Side-chain requirements of a minibinder against an Actinokineospora DUF3558 protein

The site on the DUF3558 domain-containing protein from Actinokineospora posed a problem of mixed chemistry. Its strands and loops presented leucines and valines among acidic, basic and hydroxyl-bearing side chains, so a binder had to cover nonpolar surface while accommodating the polar groups around it. Every structure and outcome described here reflects a computational prediction, with nothing measured in a laboratory.

Target sequence: MKSRNPRLALAAAAIAAATIASACSTGTQGVAVPAPGHESANTTTEPRSTTKQPPKTSVSNSGGLAKLDPCDALTPAGKSQLGLTGEGVPDDLGSGRSCVWKQRVQEDLYHYGITLYDKSGLKDLPDDLNKRELPPINGREAVQIPSLVGGSCSVNVAVTEKSNAMALVVAGANRAKACELALSLAEAFEPQLP

Starting minibinder, 80 residues: MKLSEEEKKIVFLIIAQIMINNDDSEEIRKDLKELKEKAKKLDLTDDIYKAIKEFGLKHPHIGAQLYYNFKAKIDNLESQ

Folding the sequences together gives this model.
């Protein structure tokens, strides 16, 4: 009865299901447009529109966390696995960029939040938080922080040395459930992190 | 939106709990005390959220915990 276990860490299997993206790329919509970096930016419409081949696959790990919208960090498969429906609602905390989904569970309205901290890493979390190290989530360092306020808990996942992504769940008064769900939420969004 | 007395109590209880849990950090306790005093003067829920977000610029994780615990209780009250 004691060891609850790392089956949740094995929800890494859910990651595999998230790769069914077969429908999303219908498009090679014409590739004549230059890529973002172009100086273009100063392309003030000069005849520089000569088609320089745009780099279609420059998304290879370059954008950094700041280019991810937290409301896009859950795929439809991840939402379904968590039982979430509907669109997330963006929220800007000032200190981090957030998106929140809500789920009615009997008398409680659970909140699932993804907050992206573009300029704060795990080592910047205060020492006086009740942090617990977790096994890595797909190779990323992760900590669990149960909140002593109500039934909430976060799981924070390293993105770079100076950035992190937080799953924060408020589950009514049930902190243990919040920690379980925060881990599941972090596992669901980790594949979308740069 | 106007803050009800129940909503004011929720904010103050959450702040008090966080202050107890950060008893050994004078800076955090001082900033929470200032937030509590500011919140006593506010009548609108949006102004409370703004004050919490301003606190969260200095204390991002604690600020987020305060924000979403308050929001979850308010949203639940309003959706009943």
């Amino acid at each position: 009865m004691k060891s609850r276990n790392p089956r949740l860490a094995l929800a890494a299997a859910a990651i595999a299901a998230a790769t069914i993206a077969s429908a999303c790329s219908t498009g090679t919509q014409g590739v004549a447009v230059p890529a973002p970096g172009h100086e273009s930016a100063n392309t003030t419409t000069e005849p520089r529109s000569t088609t320089k081949q745009p780099p279609k696959t420059s998304v290879s790990n370059s954008g950094g966390l700041a280019k991810l919208d937290p409301c896009d960090a859950l795929t439809p498969a991840g939402k379904s696995q968590l039982g979430l429906t509907g669109e997330g609602v963006p929220d800007d905390l000032g200190s981090g960029r957030s998106c929140v989904w809500k789920q009615r569970v009997q008398e409680d309205l659970y909140h699932y939040g993804i907050t992206l901290y573009d300029k704060s890493g795990l080592k910047d979390l205060p020492d006086d938080l009740n942090k617990r190290e977790l096994p890595p989530i797909n190779g990323r360092e992760a900590v669990q922080i149960p909140s002593l306020v109500g039934g909430s808990c976060s799981v924070n996942v390293a993105v770079t040395e100076k950035s992190n992504a937080m799953a924060l769940v408020v589950a009514g008064a049930n902190r243990a459930k919040a920690c379980e769900l925060a881990l599941s939420l972090a596992e669901a969004f980790e594949p979308q992190l740069p | 939106m106007k803050l009800s007395e129940e909503e004011k109590k929720i904010v103050f209880l959450i702040i008090a709990q966080i202050m107890i849990n950060n008893d050994d950090s004078e800076e955090i306790r001082k900033d929470l005390k200032e937030l509590k005093e500011k919140a006593k003067k506010l009548d609108l829920t949006d102004d409370i959220y703004k004050a919490i977000k301003e606190f969260g610029l200095k204390h991002p994780h604690i600020g987020a915990q305060l924000y979403y615990n308050f929001k979850a209780k308010i949203d639940n009250l309003e959706s009943q």

The binder's fourth helix supplied most of the starting interface, from His61 against target Leu125, Leu129 and Ile145 to Ser79 at target Arg104. Its first helix rested on target Leu148 and Val149, and its third reached target Asp91. Each variant was built on, and compared with, the best design so far, termed the baseline.

With K53M and Y67N introduced, predicted affinity fell sharply. Binder Lys53 had formed a salt bridge with target Asp91, binder Tyr67 had hydrogen-bonded to the same carboxylate, and both had lain against target Leu93. Losing the charge and the ring together probably undermined this patch, although the variant could not be placed reliably on the target.

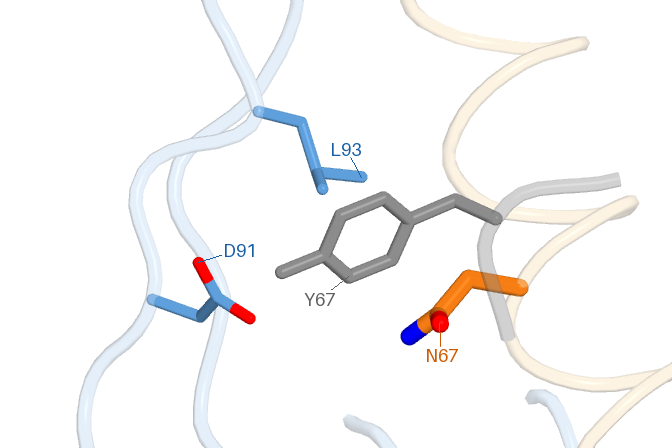
Y67N overlaid on the earlier pose, with the old side chain gray, the new one orange, and target Asp91 and Leu93 blue. In every panel, a dashed line is a polar contact in that particular model; a bond that most other predictions lack is treated as absent in the text.

By the model's reckoning, the L57T and H61K variant was a far weaker binder than the baseline. Binder Thr57 only grazed target Gly94, where leucine had covered Gly94 and Ser95. Binder Lys61 retained target Leu129 but lost Leu125, Ile145 and the hydrogen bond to Ser154, and the binder shifted. A flexible cation may have suited these largely nonpolar surroundings poorly.

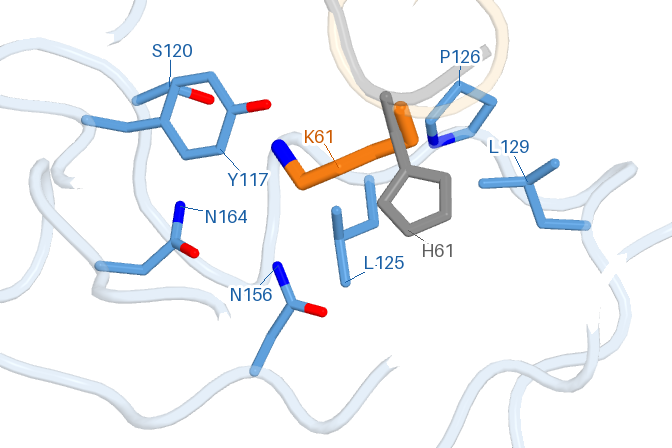
H61K among target residues including Tyr117, Leu125, Pro126 and Leu129.

I14P and K71G yielded a much looser predicted binder. Binder Ile14 had touched target Val149, and binder Lys71 target His111. No dependable pose emerged, but proline and glycine both tend to destabilize helices, so damage to the fold was plausible.

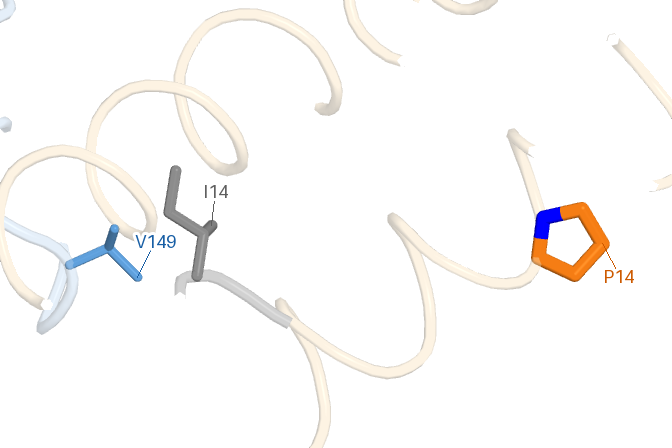
I14P overlaid on the earlier pose, beside target Val149.

A64S with Y68N amounted to a large downgrade in computed binding. Binder Tyr68 had contacted target Leu93 and Val100 and hydrogen-bonded to Ser98, whereas asparagine reached only target Leu168. Binder Ser64 brought a hydroxyl into a mostly nonpolar spot. The pose moved and binder Lys53 lost its salt bridge, suggesting that this central surface preferred hydrophobic partners.

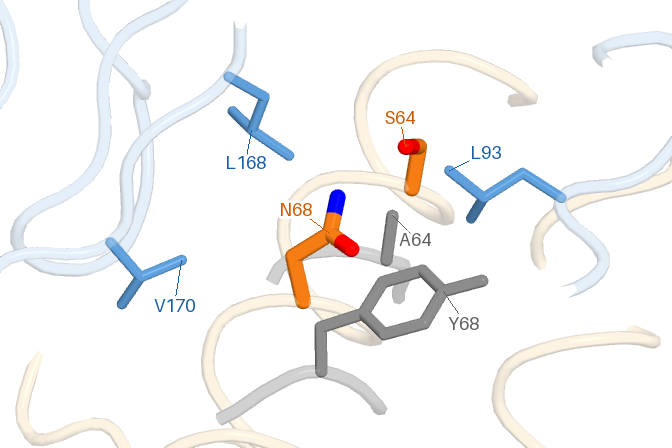
Y68N and A64S near target Leu93, Leu168 and Val170, with the old binder laid onto the new pose.

With I14V and I62G, modelled affinity dropped steeply. Binder position 14 lost target Val149, position 62 lost its slight contact with target Leu129, and the binder moved. These small losses hardly explained the result, though glycine may have loosened the fourth helix.

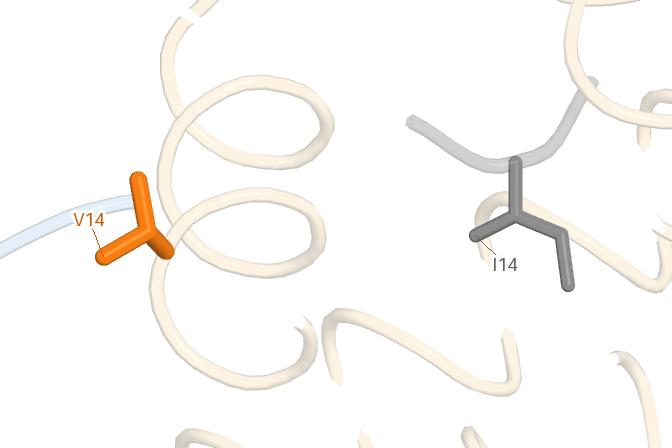
I14V, with the old binder laid onto the new pose.

The model judged the M1G and L77A variant a stronger binder than the baseline. Neither position contacted the target steadily before or after, so any effect was presumably indirect. Elsewhere, binder Ile18 met target Leu148, and binder Asn21 and Gln65 gained hydrogen bonds to that residue's backbone. Both mutations were carried forward.

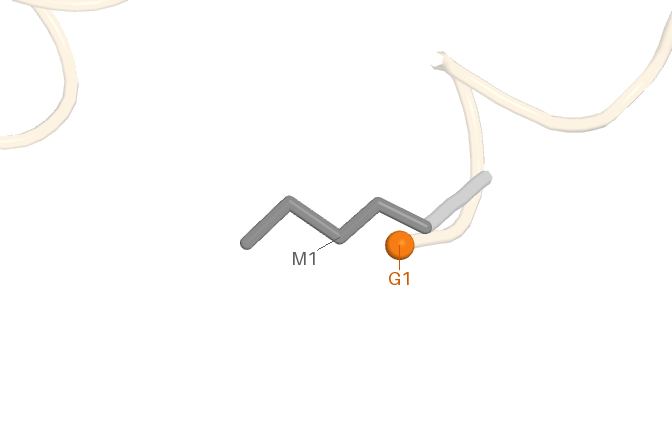
M1G, with no target residue close enough to be drawn.

Applied to this new baseline, Q17N and A72D gave a far looser predicted binder. Binder Gln17 had touched target Val149 and bonded to the backbone of Gly150, while binder Ala72 had sat against target His111 and Val170. The variant had no reliable pose, but shortening the amide or burying a carboxylate beside valine could each have been costly.

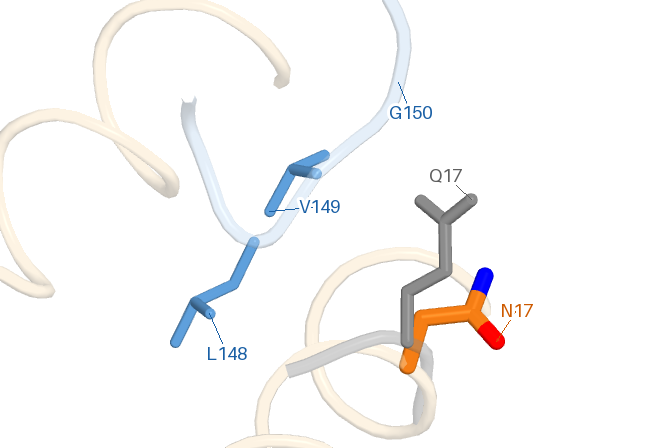
Q17N overlaid on the earlier pose, near target Leu148, Val149 and Gly150.

K53P with H61S was a severe setback for predicted binding. Proline removed the charge that had paired with target Asp91 and may have distorted the third helix. Serine was probably too small to replace histidine against target Leu125, Leu129 and Ile145. The new contacts were unknown, since the binder's placement was uncertain.

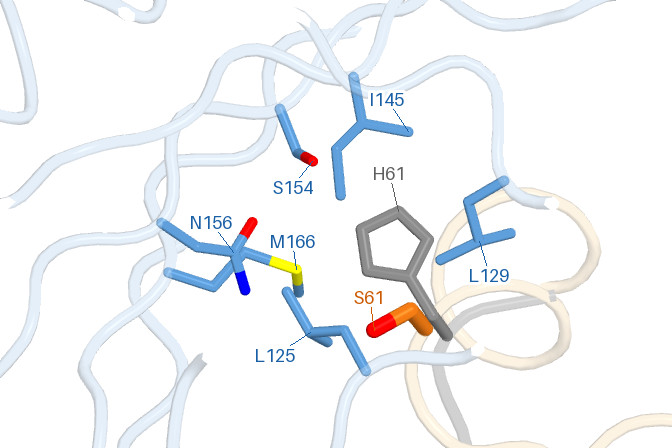
H61S with target residues including Leu125, Leu129, Ile145 and Ser154.

Once N21T and N76E were introduced, computed affinity fell heavily. Binder Thr21 lost asparagine's hold on target Leu148. Binder Glu76 gave up hydrogen bonds to target Arg104 and the Glu107 backbone, and although it bonded to the Leu109 backbone, it lay near target Asp108, where repulsion was likely.

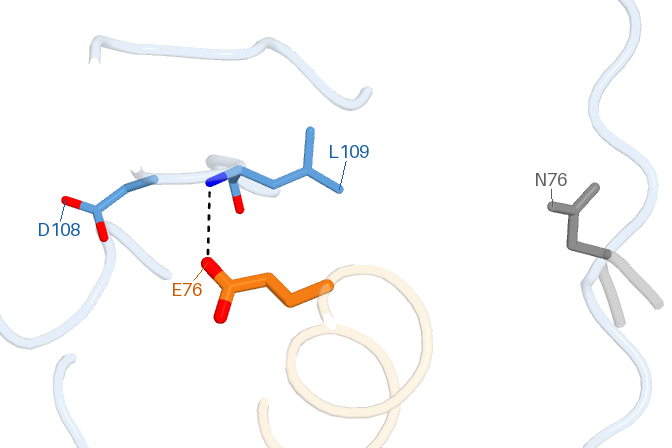
N76E beside target Asp108 and Leu109, with the old binder laid onto the new pose.

The A64V and Y68I variant was predicted to be a weaker binder than the baseline. Binder Val64 engaged target Leu93, Thr115, Tyr117 and Met166, a surface that alanine had at most brushed. Binder Ile68, however, kept only target Leu168, and first-helix contacts with target Leu148 and Val149 were lost. Both replacements were beta-branched, which may have suited the helix poorly.

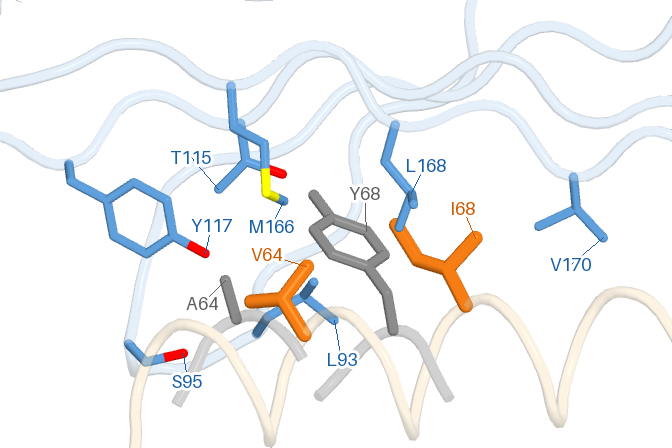
Y68I and A64V with target residues including Leu93, Thr115, Tyr117, Met166 and Leu168.

S25Y and Y67M produced a much looser binder in the model. Binder Tyr25 settled against target Asp128 and Leu129, while binder Met67 kept target Leu93 but lost the hydrogen bond to Asp91. That carboxylate switched its salt bridge from binder Lys53 to Lys71. The added loop contact may have failed to offset the missing Tyr67.

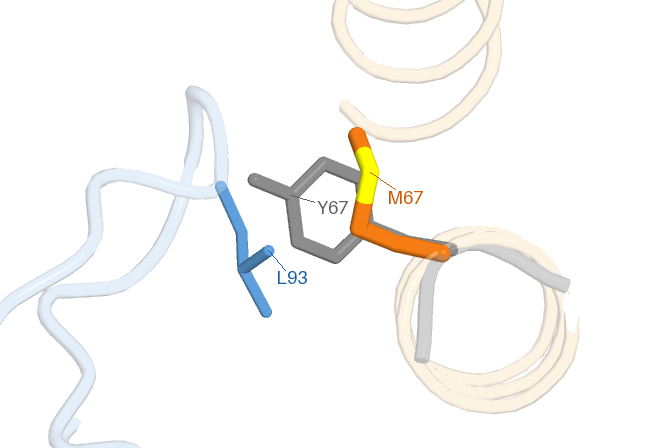
Y67M beside target Leu93, with the old binder laid onto the new pose.

K53R with Q65R represented a major downgrade in expected binding. Despite retaining a positive charge, binder Arg53 lost the salt bridge to target Asp91. Binder Arg65 merely skimmed target Ile145, abandoning glutamine's hydrogen bonds to target Ser147 and the Leu148 backbone. Arginine may have been too bulky to reproduce either geometry.

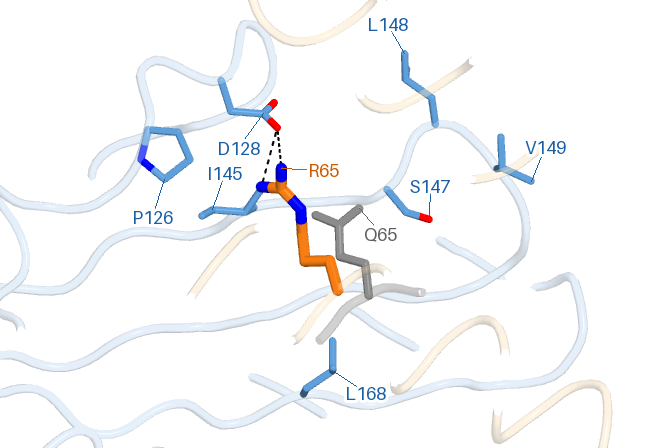
Q65R with target residues including Ile145, Ser147, Leu148 and Val149.

With A72L and N76M in place, predicted affinity declined greatly. Binder Leu72 kept target His111 and Val170 and added Leu109, while binder Met76 touched Leu109 without asparagine's hydrogen bonds. The pose shifted, consistent with crowding at position 72, lost polar anchoring at 76, or both.

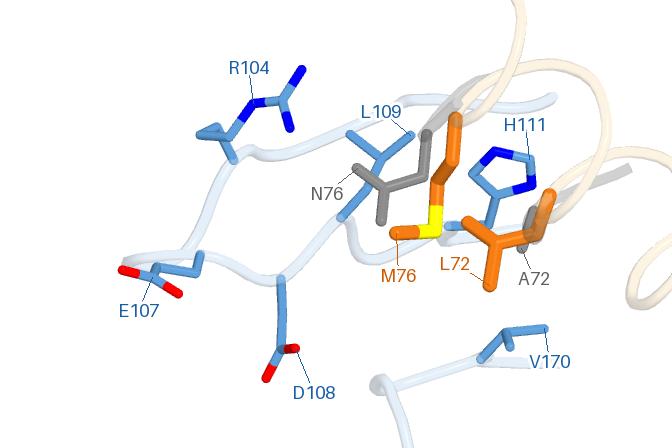
A72L and N76M with target residues including Arg104, Leu109, His111 and Val170.

By the model's estimate, the Y67E and K71R variant bound far more weakly than the baseline. Binder Glu67 put a negative charge beside target Asp91, formerly tyrosine's hydrogen-bond partner, and binder Arg71 left target His111 while scarcely reaching Asp91. Repulsion probably contributed as the binder moved and lost contacts with target Leu148.

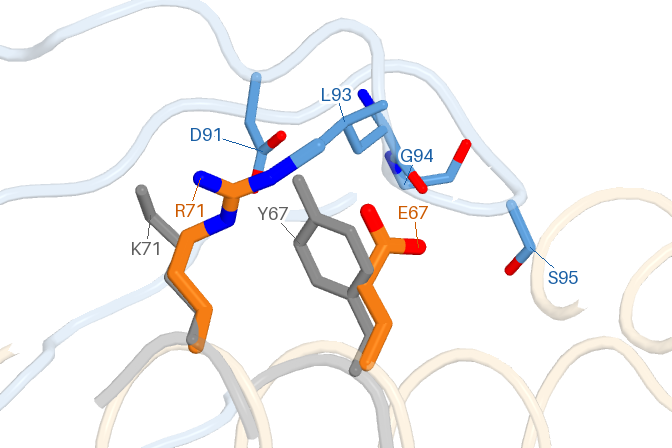
Y67E and K71R near target Asp91, Leu93, Gly94 and Ser95, with the old binder laid onto the new pose.

L44T and Y67E yielded a far looser computed binder. Binder position 44 made no persistent target contact in either form, while Glu67 again sat near target Asp91 in a displaced pose. The recurrence implicated the glutamate, although it was never tested alone.

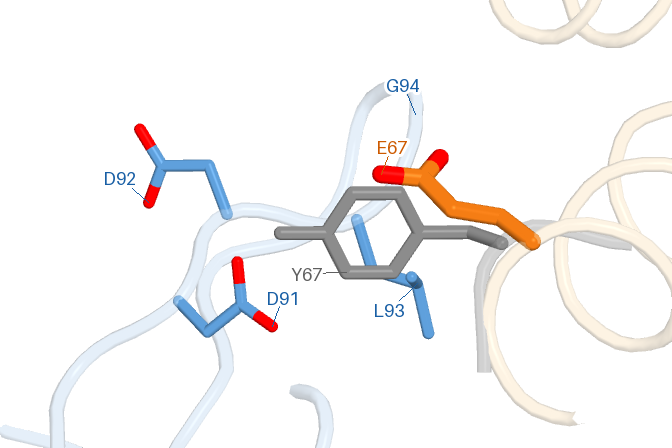
Y67E beside target Asp91, Asp92, Leu93 and Gly94.

D23T with L57K was an upgrade to predicted binding. Binder Thr23 rested on target Leu148, whereas aspartate had had no steady partner, and binder Lys57 relinquished leucine's contact with target Gly94. The first helix changed its contacts: Met19 met target Leu148 and Val149 as Gln17, Ile18 and Asn21 lost interactions there, and binder Val11 reached target Ile15. Neutral threonine plausibly suited the nonpolar loop better, but neither mutation was isolated. Both entered the baseline.

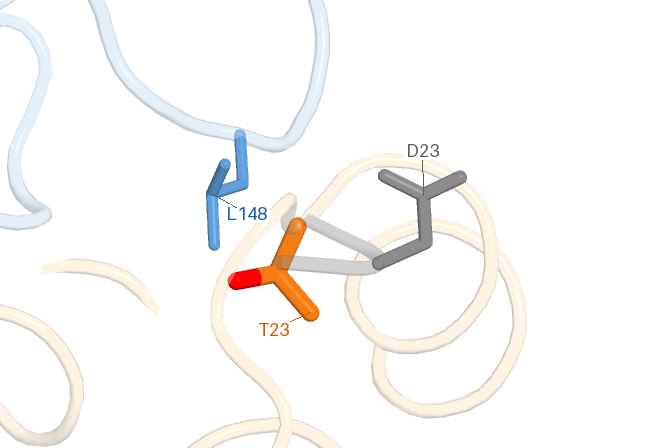
D23T beside target Leu148, with the old binder laid onto the new pose.

With K2P and Y68L introduced, modelled affinity held roughly steady. In this baseline, binder Tyr68 lay against target Val100, Gly113 and Leu168 and hydrogen-bonded to Thr115. In a shifted pose, leucine covered target Val100, His111, Leu168 and Val170, suggesting that nonpolar contact could make up for the lost bond. Binder Pro2 only grazed target Arg7, and neither mutation was retained.

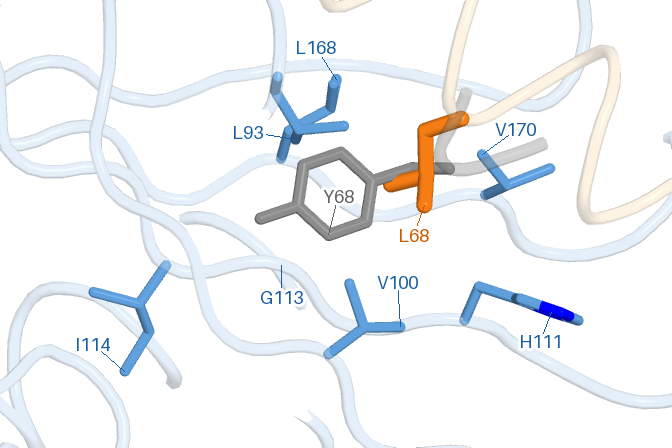
Y68L among target residues including Val100, His111, Leu168 and Val170.

The model rated the Y68L and K71R variant about as good a binder as the baseline. Binder Leu68 covered the same patch as before. Binder Arg71 left target His111 and the like-charged Lys102 to form a salt bridge with Asp91, while binder Lys53 lost its own bridge. One ion pair may simply have replaced the other, and the baseline was unchanged.

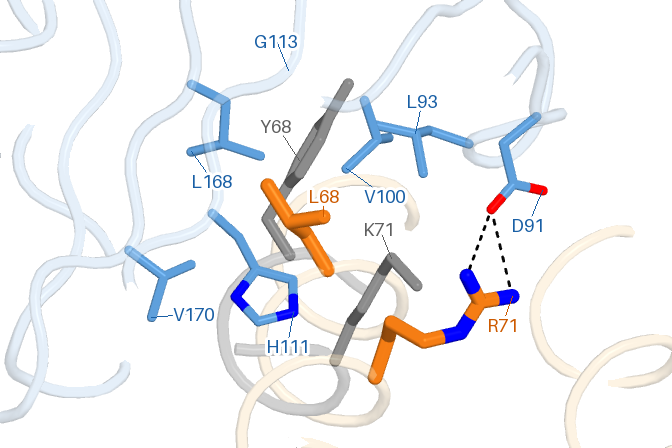
Y68L and K71R with target residues including Asp91, Val100, His111 and Leu168.

The best design overall therefore carried M1G, D23T, L57K and L77A. It had a confidently modelled interface and was predicted to bind far better than the starting design.

Final sequence: GKLSEEEKKIVFLIIAQIMINNTDSEEIRKDLKELKEKAKKLDLTDDIYKAIKEFGKKHPHIGAQLYYNFKAKIDNAESQ

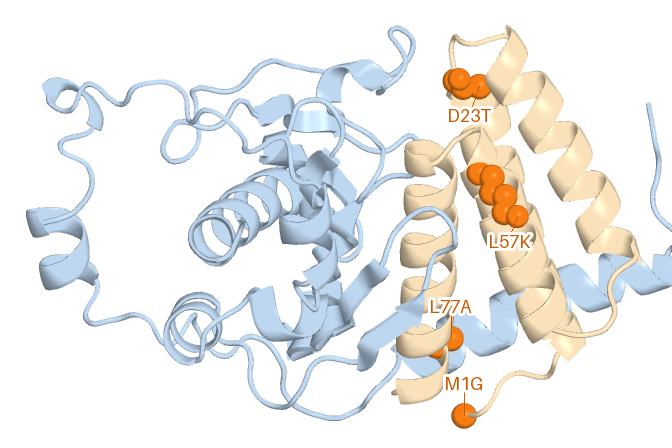
The final complex, with the target pale blue, the binder pale orange, and side chains that differ from the start as orange spheres.

Because mutations came in pairs, the preferences of single positions remained inferences. The predictions favored an interface carried by the binder's fourth helix, with His61 joining nonpolar contact to a hydrogen bond with target Ser154, and Tyr67 spanning target Asp91 and Leu93, supported by Lys53 from the third helix. Binder position 68 accepted tyrosine or leucine over target Val100 and Leu168, while variants bearing asparagine or isoleucine fared worse. Small alanines were favored at binder positions 64 and 72, and neutral, hydrogen-bonding amides at 65 and 76. Binder Asn69, Asp75 and Ser79 supplied further polar contacts but were never varied.

Around target Leu148 and Val149, the predictions favored uncharged cover from binder Ile18, Met19 and Thr23, with Asn22 and Gln65 bonding to the target backbone. They disfavored variants that placed acids at binder positions 67, 72 or 76, replaced Lys53 or His61, or put proline or glycine within the contacting helices.